Our target is a carbonic anhydrase from Bacteroidota, and our binder is a 63-residue miniprotein. Every structure and binding effect here is a prediction model's best guess, and none has been measured.

Here is the target: MTAADSLKKIKEGNERYVQDVLTHPNSDNTRKASQTGGQSPFAIVLSCADSRVVPELIFDQGIGDLFVIRVAGNTANASSIASIEYAVAHLGTKLIVVLGHESCGACGAAVAGGDNGPNLNHLLDMIQPAVDKSENKEVNDVVKINAAIQAEELVNQSKIIANAVENSGVEIVSAYYNLNGGKVNF

And here is the starting design: GREEVLAYGRELFRNIYERYEKRMASPNGKEYAEFYRRDFREQMHRAYLRIKRMLKKAAKAEA

Structure prediction before any mutation:
Amino acid sequence: MTAADSLKKIKEGNERYVQDVLTHPNSDNTRKASQTGGQSPFAIVLSCADSRVVPELIFDQGIGDLFVIRVAGNTANASSIASIEYAVAHLGTKLIVVLGHESCGACGAAVAGGDNGPNLNHLLDMIQPAVDKSENKEVNDVVKINAAIQAEELVNQSKIIANAVENSGVEIVSAYYNLNGGKVNF
Amino acid sequence: GREEVLAYGRELFRNIYERYEKRMASPNGKEYAEFYRRDFREQMHRAYLRIKRMLKKAAKAEA
């Protein structure tokens, strides 16, 4: 499956979600059994850990369809990058979606600033370049800039991902999920 | 262009340094000093790689 084919499938699934006509594919016992020997996900999704962001529901996909990494602020950190490298290099997945979302709490905390303790500060610092780049400092403006920057960081921080984009047909897109109505803008 | 990338880079590095200074001076600075020093090094390295790649793209667009 090419990156373009995968993106089309992702968009079609989101349209079903927006229209409230989810099909819940690949979720039965036959699918569970078929995946015990391995996985062949057609897309990688780096999304926020926000409890309202559920990639399998948003894109109407099932068991073994998506390789999903969830971390506050959809940040490209050492572990999320390593997870994406695994899917690219060992599973052959061609599409990477960096999914930001409306009213992201991590982006809001980065805009607000302050001292959130060392672990959260570390996470929020990865969002700070988006805050710095935003002219109006509105949370949802920062969210959109951040998703794009985190997508760029995958290539900046990983020779494996950069090589796959240049030579193996891998594509990275950033996207914005609207909590109201459920539409994902690419 | 190249000059816009360099201006962005200077602001990015300055902001990383200023955040580090504020944290080291905070009530938690002594307790978390080693963590903040490691975080600062990581953020500077990430910024360096980002600016380096942006400069390469700017140079290629001119060629």

The binder lays two helices against a mostly helical patch. On the first, L12 rests on target P129, N15 hydrogen-bonds to target D132, and R19 and R23 form salt bridges with target D125. On the second, Y32, F35 and Y36 gather around target P118, while R46, R50 and R53 reach toward target E152, E153 and N156. We compare each mutant with the incumbent, the best design so far.

## Mutant 1

Once N15R+N28R+Q43P+R46N is introduced, the design becomes a much weaker predicted binder. No reliable pose emerges, so we reason from the old contacts. R46 reached target E153 and the backbone of target A76, probably too far for asparagine. Proline at 43 may also disrupt the second helix.

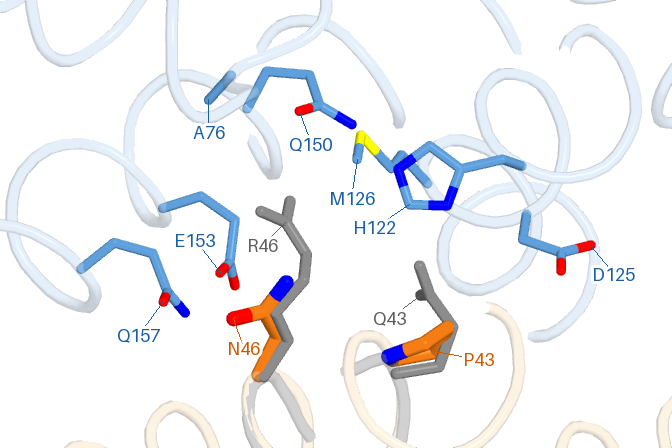
R46N and Q43P are overlaid on the earlier pose, with old side chains gray, new ones orange, and target residues, including A76, D125 and E153, blue. These views use one predicted model apiece and draw its polar contacts as dashes; some don't hold up in repeat predictions, and the text doesn't count them.

## Mutant 2

As far as predicted binding goes, R19Q+S26T is severely detrimental, and the model cannot place the binder with confidence. Loop residue S26 only grazed target D115, so the likelier culprit is glutamine at 19, which lacks the charge for a salt bridge with target D125.

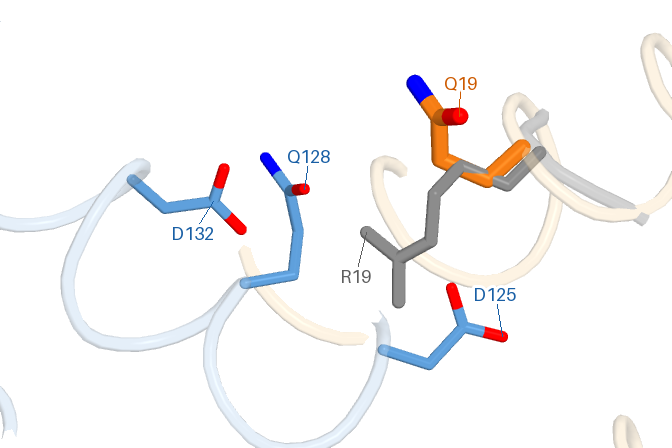
R19Q is overlaid on the earlier pose beside target D125, Q128 and D132.

## Mutant 3

For Y36W+R46S, computed binding is lower, and the pose is uncertain. Tryptophan adds bulk where Y36 met target P118, and serine seems too short to replace R46 against target A76, M126 and E153. Either could be responsible.

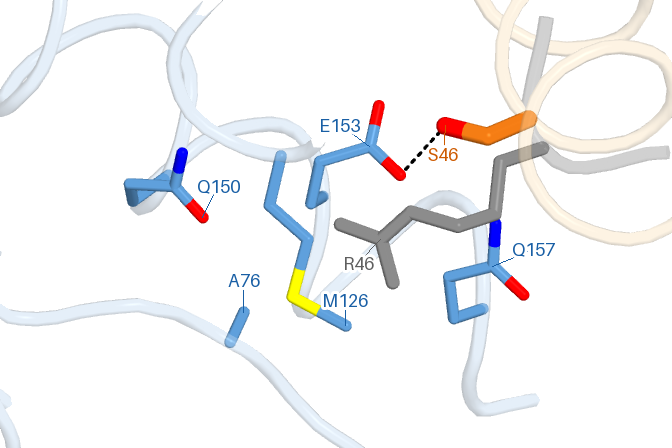
R46S is shown with target A76, M126 and E153.

## Mutant 4

In the Y8V+N15H+R23M+N28H mutant, modelled recognition of the target is far poorer, with no dependable pose. Methionine cannot keep the salt bridge from R23 to target D125, and histidine may not reproduce the hydrogen bond from N15 to target D132. Y8 and N28 made only glancing contact.

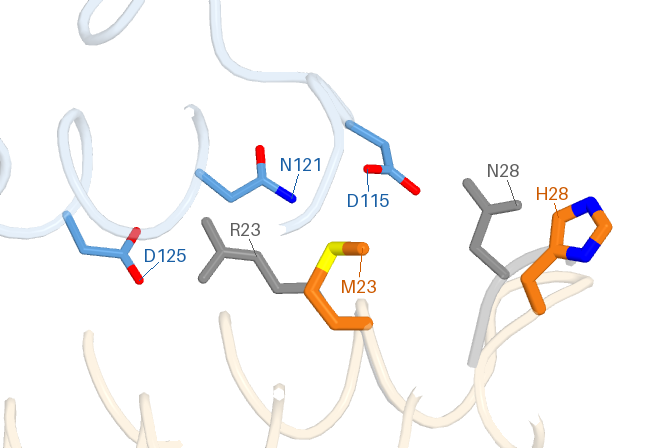
R23M and N28H are overlaid on the earlier pose near target D115, N121 and D125.

## Mutant 5

By the model's reckoning, N28S+Q43M is a stronger binder than the incumbent, and we carry both edits forward. On the second helix, S28 hydrogen-bonds to target D115, which asparagine hardly reached. M43 keeps the contact with target D125 and adds target M126, a natural partner for a flexible, nonpolar side chain. Either gain may help offset the loss of the salt bridge between R46 and target E153.

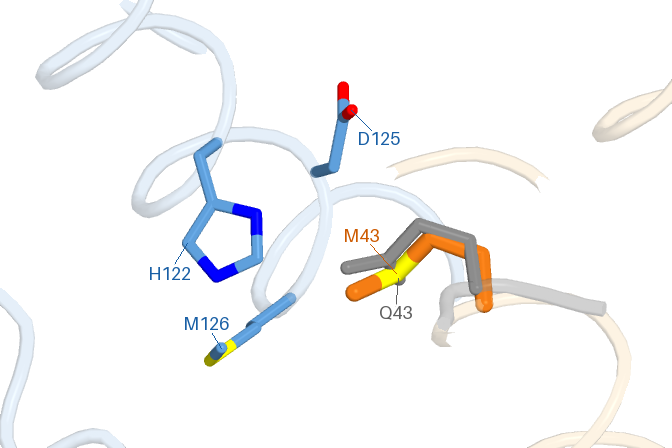
Q43M is shown with target H122, D125 and M126.

## Mutant 6

The predicted affinity of R50F+R53N is higher, so this becomes the incumbent. F50 lies against target I149 and E152, giving up salt bridges but also removing a positive charge near target K133. N53 hydrogen-bonds to target N156, where arginine had been packing. Meanwhile, Y8 settles against target D132 and K133 and hydrogen-bonds to the backbone of target P129. We cannot separate these contributions.

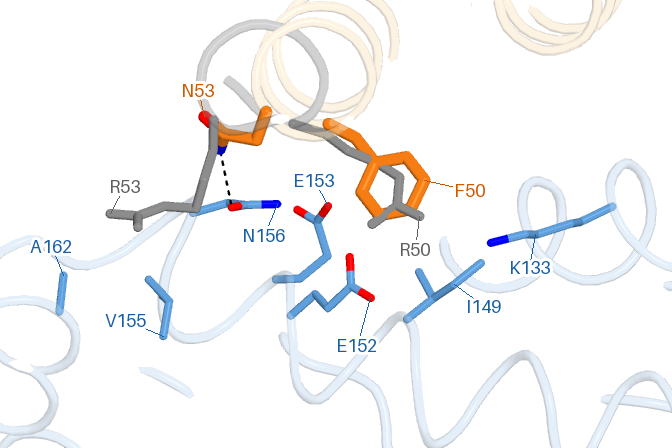
R50F and R53N are shown with target K133, I149, E152 and N156.

## Mutant 7

With L12V+R19N+F35L+K57R, the design is expected to bind far more weakly, and its placement is unclear. R19N removes a salt bridge to target D125, while the smaller V12 and L35 may cover target P129 and P118 less well. K57R at least keeps the charge that paired with target E152.

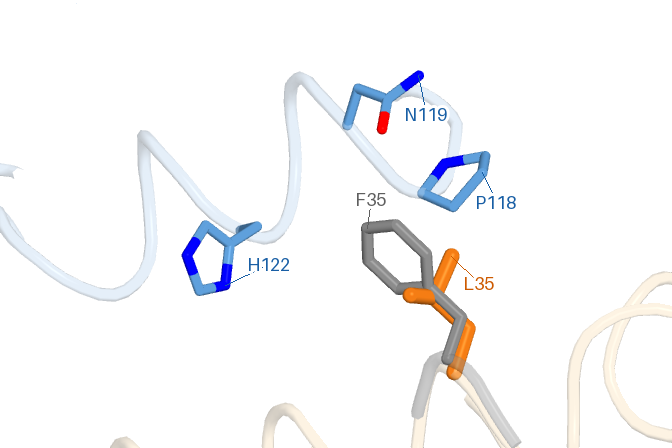
F35L is shown with target P118, N119 and H122.

## Mutant 8

For modelled binding, Y8M+Y36H is highly detrimental, leaving no trustworthy pose. Methionine has no hydroxyl to offer the backbone of target P129, and histidine presents a smaller, more polar ring to target P118.

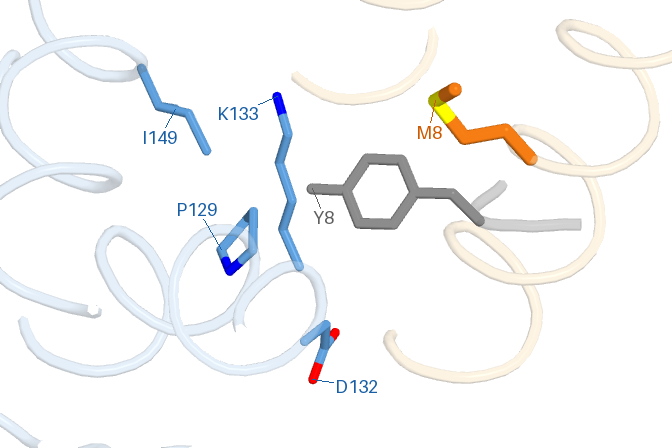
Y8M is shown with target P129, D132 and K133.

## Mutant 9

For R23N+M43Y, predicted binding is much lower, and the model finds no convincing arrangement. Both positions faced target D125. Asparagine forfeits the salt bridge, and a stiff tyrosine may not fit where methionine lay against target M126.

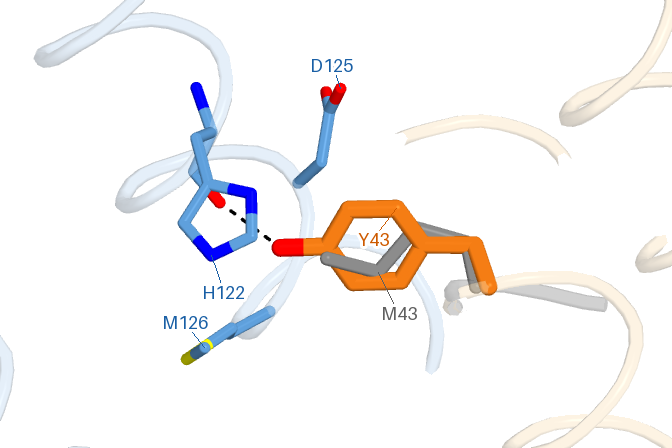
M43Y is shown with target H122, D125 and M126.

## Mutant 10

In the D39E+R46M mutant, computed recognition is far poorer. E39 now hydrogen-bonds to the backbone of target H122, but remains near the like charge of target D125. M46 rests on target P129, abandoning arginine's hydrogen bond to target A76, its packing on target M126 and its salt bridge to target E153, which had reappeared in the incumbent. That seems the larger loss.

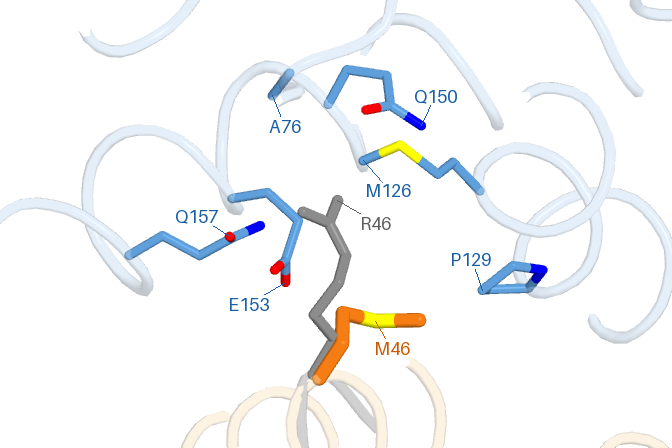
R46M is shown with target A76, M126, P129 and E153.

## Mutant 11

The model rates Y8D+R19T+S28R+F50H a much weaker binder than the incumbent, and offers no firm pose. D8 would bring negative charge toward target D132, T19 cannot form a salt bridge with target D125, and H50 offers target I149 a more polar ring.

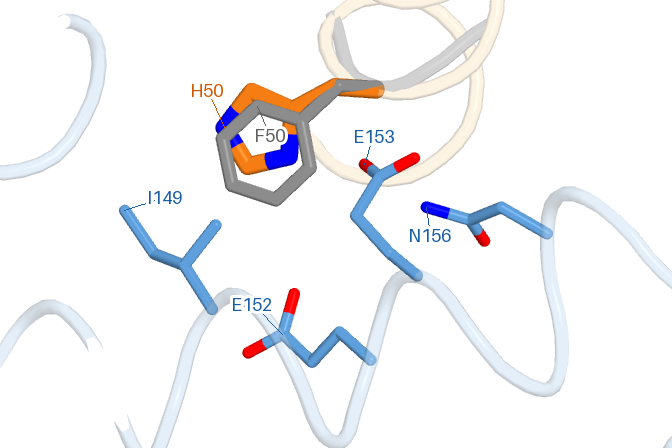
F50H is overlaid on the earlier pose near target I149, E152 and E153.

## Mutant 12

Seemingly, E42H+N53L has lower predicted affinity than the incumbent. H42 only brushes target H122, against which glutamate had packed. L53 still touches target N156, but its hydrocarbon side chain cannot hydrogen-bond. R46 also loses its salt bridge to target E153.

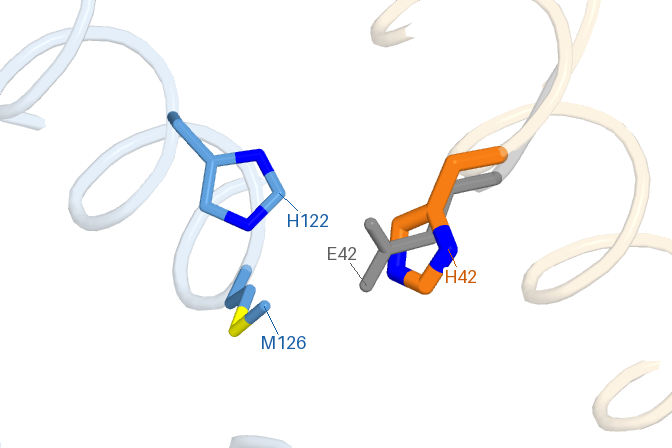
E42H is shown with target H122 and M126.

## Mutant 13

Once Y32V+E42Q is introduced, the design becomes a weaker binder in the model. V32 still meets target P118, but Q42 largely loses target H122, hinting that the carboxylate suits this histidine. Y36 gains a hydrogen bond to target N121, while the salt bridge from R46 to target E153 gives way to simple packing.

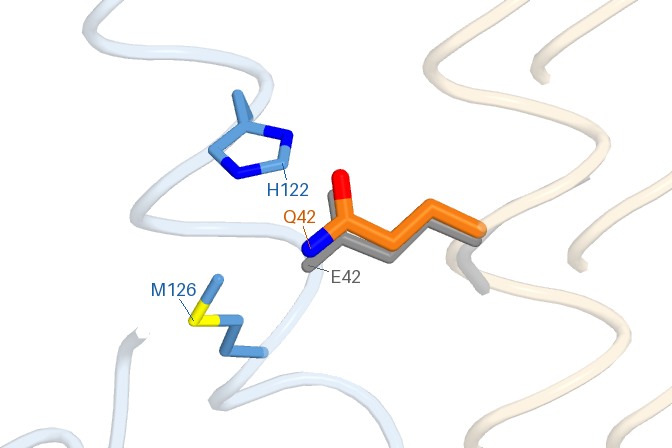
E42Q is shown with target H122 and M126.

## Mutant 14

As far as computed binding goes, Y8F+Y32I is detrimental. F8 stays against target D132 and K133 but, lacking the hydroxyl, loses the hydrogen bond to target P129. I32 keeps contact with target P118, though neighbouring Y36 loses it. Either loss could matter.

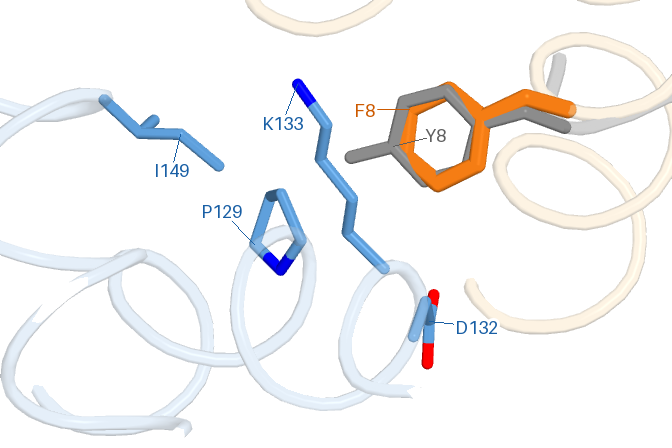
Y8F is shown with target P129, D132 and K133.

## Mutant 15

For N15A+Y32F+F50M+N53L, modelled binding is far lower. F32 stays on target P118, but A15 and L53 lose the hydrogen bonds to target D132 and N156. M50 shifts from target I149 and E152 to target P129, and K57 loses its salt bridge to target E152. These losses plausibly add up.

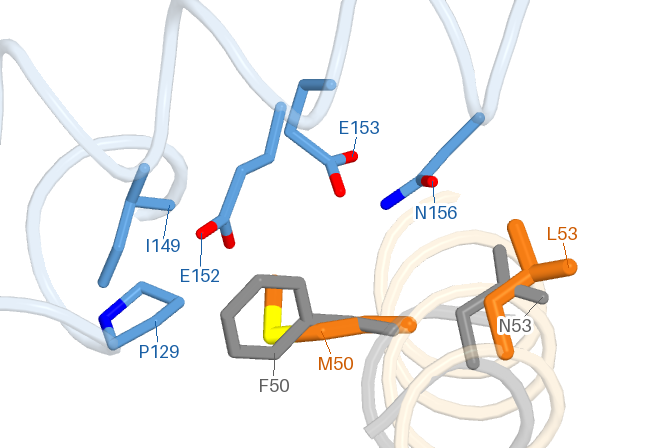
F50M and N53L are shown with target P129, I149, E152 and N156.

## Mutant 16

In the L12V+Y36F+F50Q+N53Q mutant, predicted recognition is much poorer, and the pose is unresolved. V12 and Q50 offer less nonpolar surface to target P129 and I149, F36 lacks a hydroxyl, and the longer Q53 may misalign with target N156.

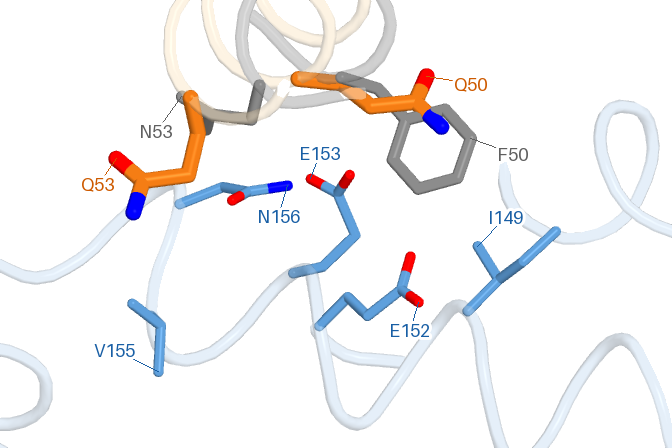
F50Q and N53Q are shown with target I149, E152 and N156.

## Mutant 17

By the model's reckoning, Y32N+H45N+F50R+A58V binds more strongly than the incumbent, and we keep all four edits. N32 still touches target P118. Arginine returns to 50, packing on target I149 and restoring a salt bridge to target E152, despite the nearby target K133. Y20 gains a hydrogen bond to target D125, while Y8 loses its contacts. N45 and V58 have no steady target contact, so the interface does not explain any part they play.

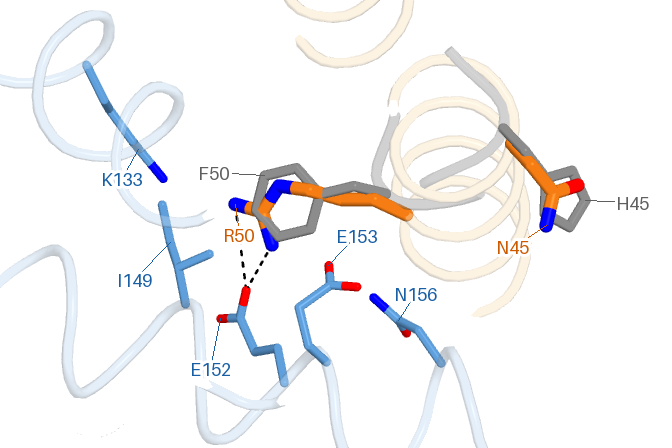
F50R and H45N are shown with target K133, I149 and E152.

## What this target wants

Mutant 17 is the best design overall, with a confidently modelled interface and far stronger predicted binding than the start. Its net edits are N28S+Y32N+Q43M+H45N+R53N+A58V.

Here is its sequence: GREEVLAYGRELFRNIYERYEKRMASPSGKENAEFYRRDFREMMNRAYLRIKNMLKKVAKAEA

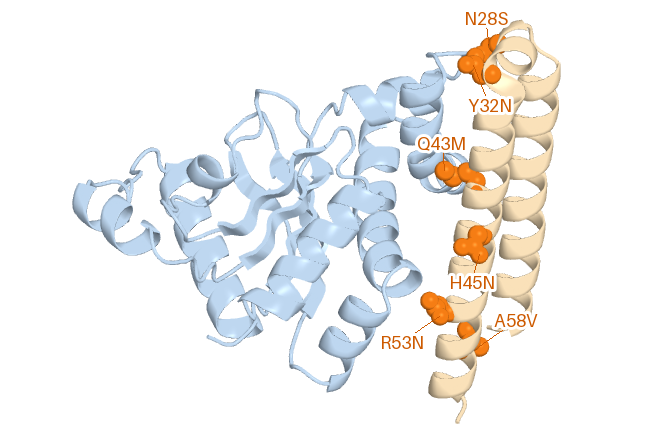
The final complex is shown with the target pale blue, the binder pale orange, and side chains that differ from the start as orange spheres.

Because the edits always came in groups, our lessons are inferences. The predictions favor arginines at binder positions 19 and 23 around target D125, joined by Y20, and an arginine at 46 reaching the backbone of target A76. Every mutant replacing one of these arginines fared worse.

They also favor compact hydrogen-bonding side chains: N15 for target D132, S28 for target D115 and N53 for target N156. Glutamate at 42 suits target H122. For packing, they favor L12 on target P129, Y36 on target P118 and M43 on target M126. Position 32 can do without a ring, and both arginine and phenylalanine at 50 appear in improved designs, each lying against target I149.

What the predictions discourage is removing positive charge near target D125, replacing R46, putting proline in the second helix, or trading the asparagines at 15 and 53 for nonpolar side chains.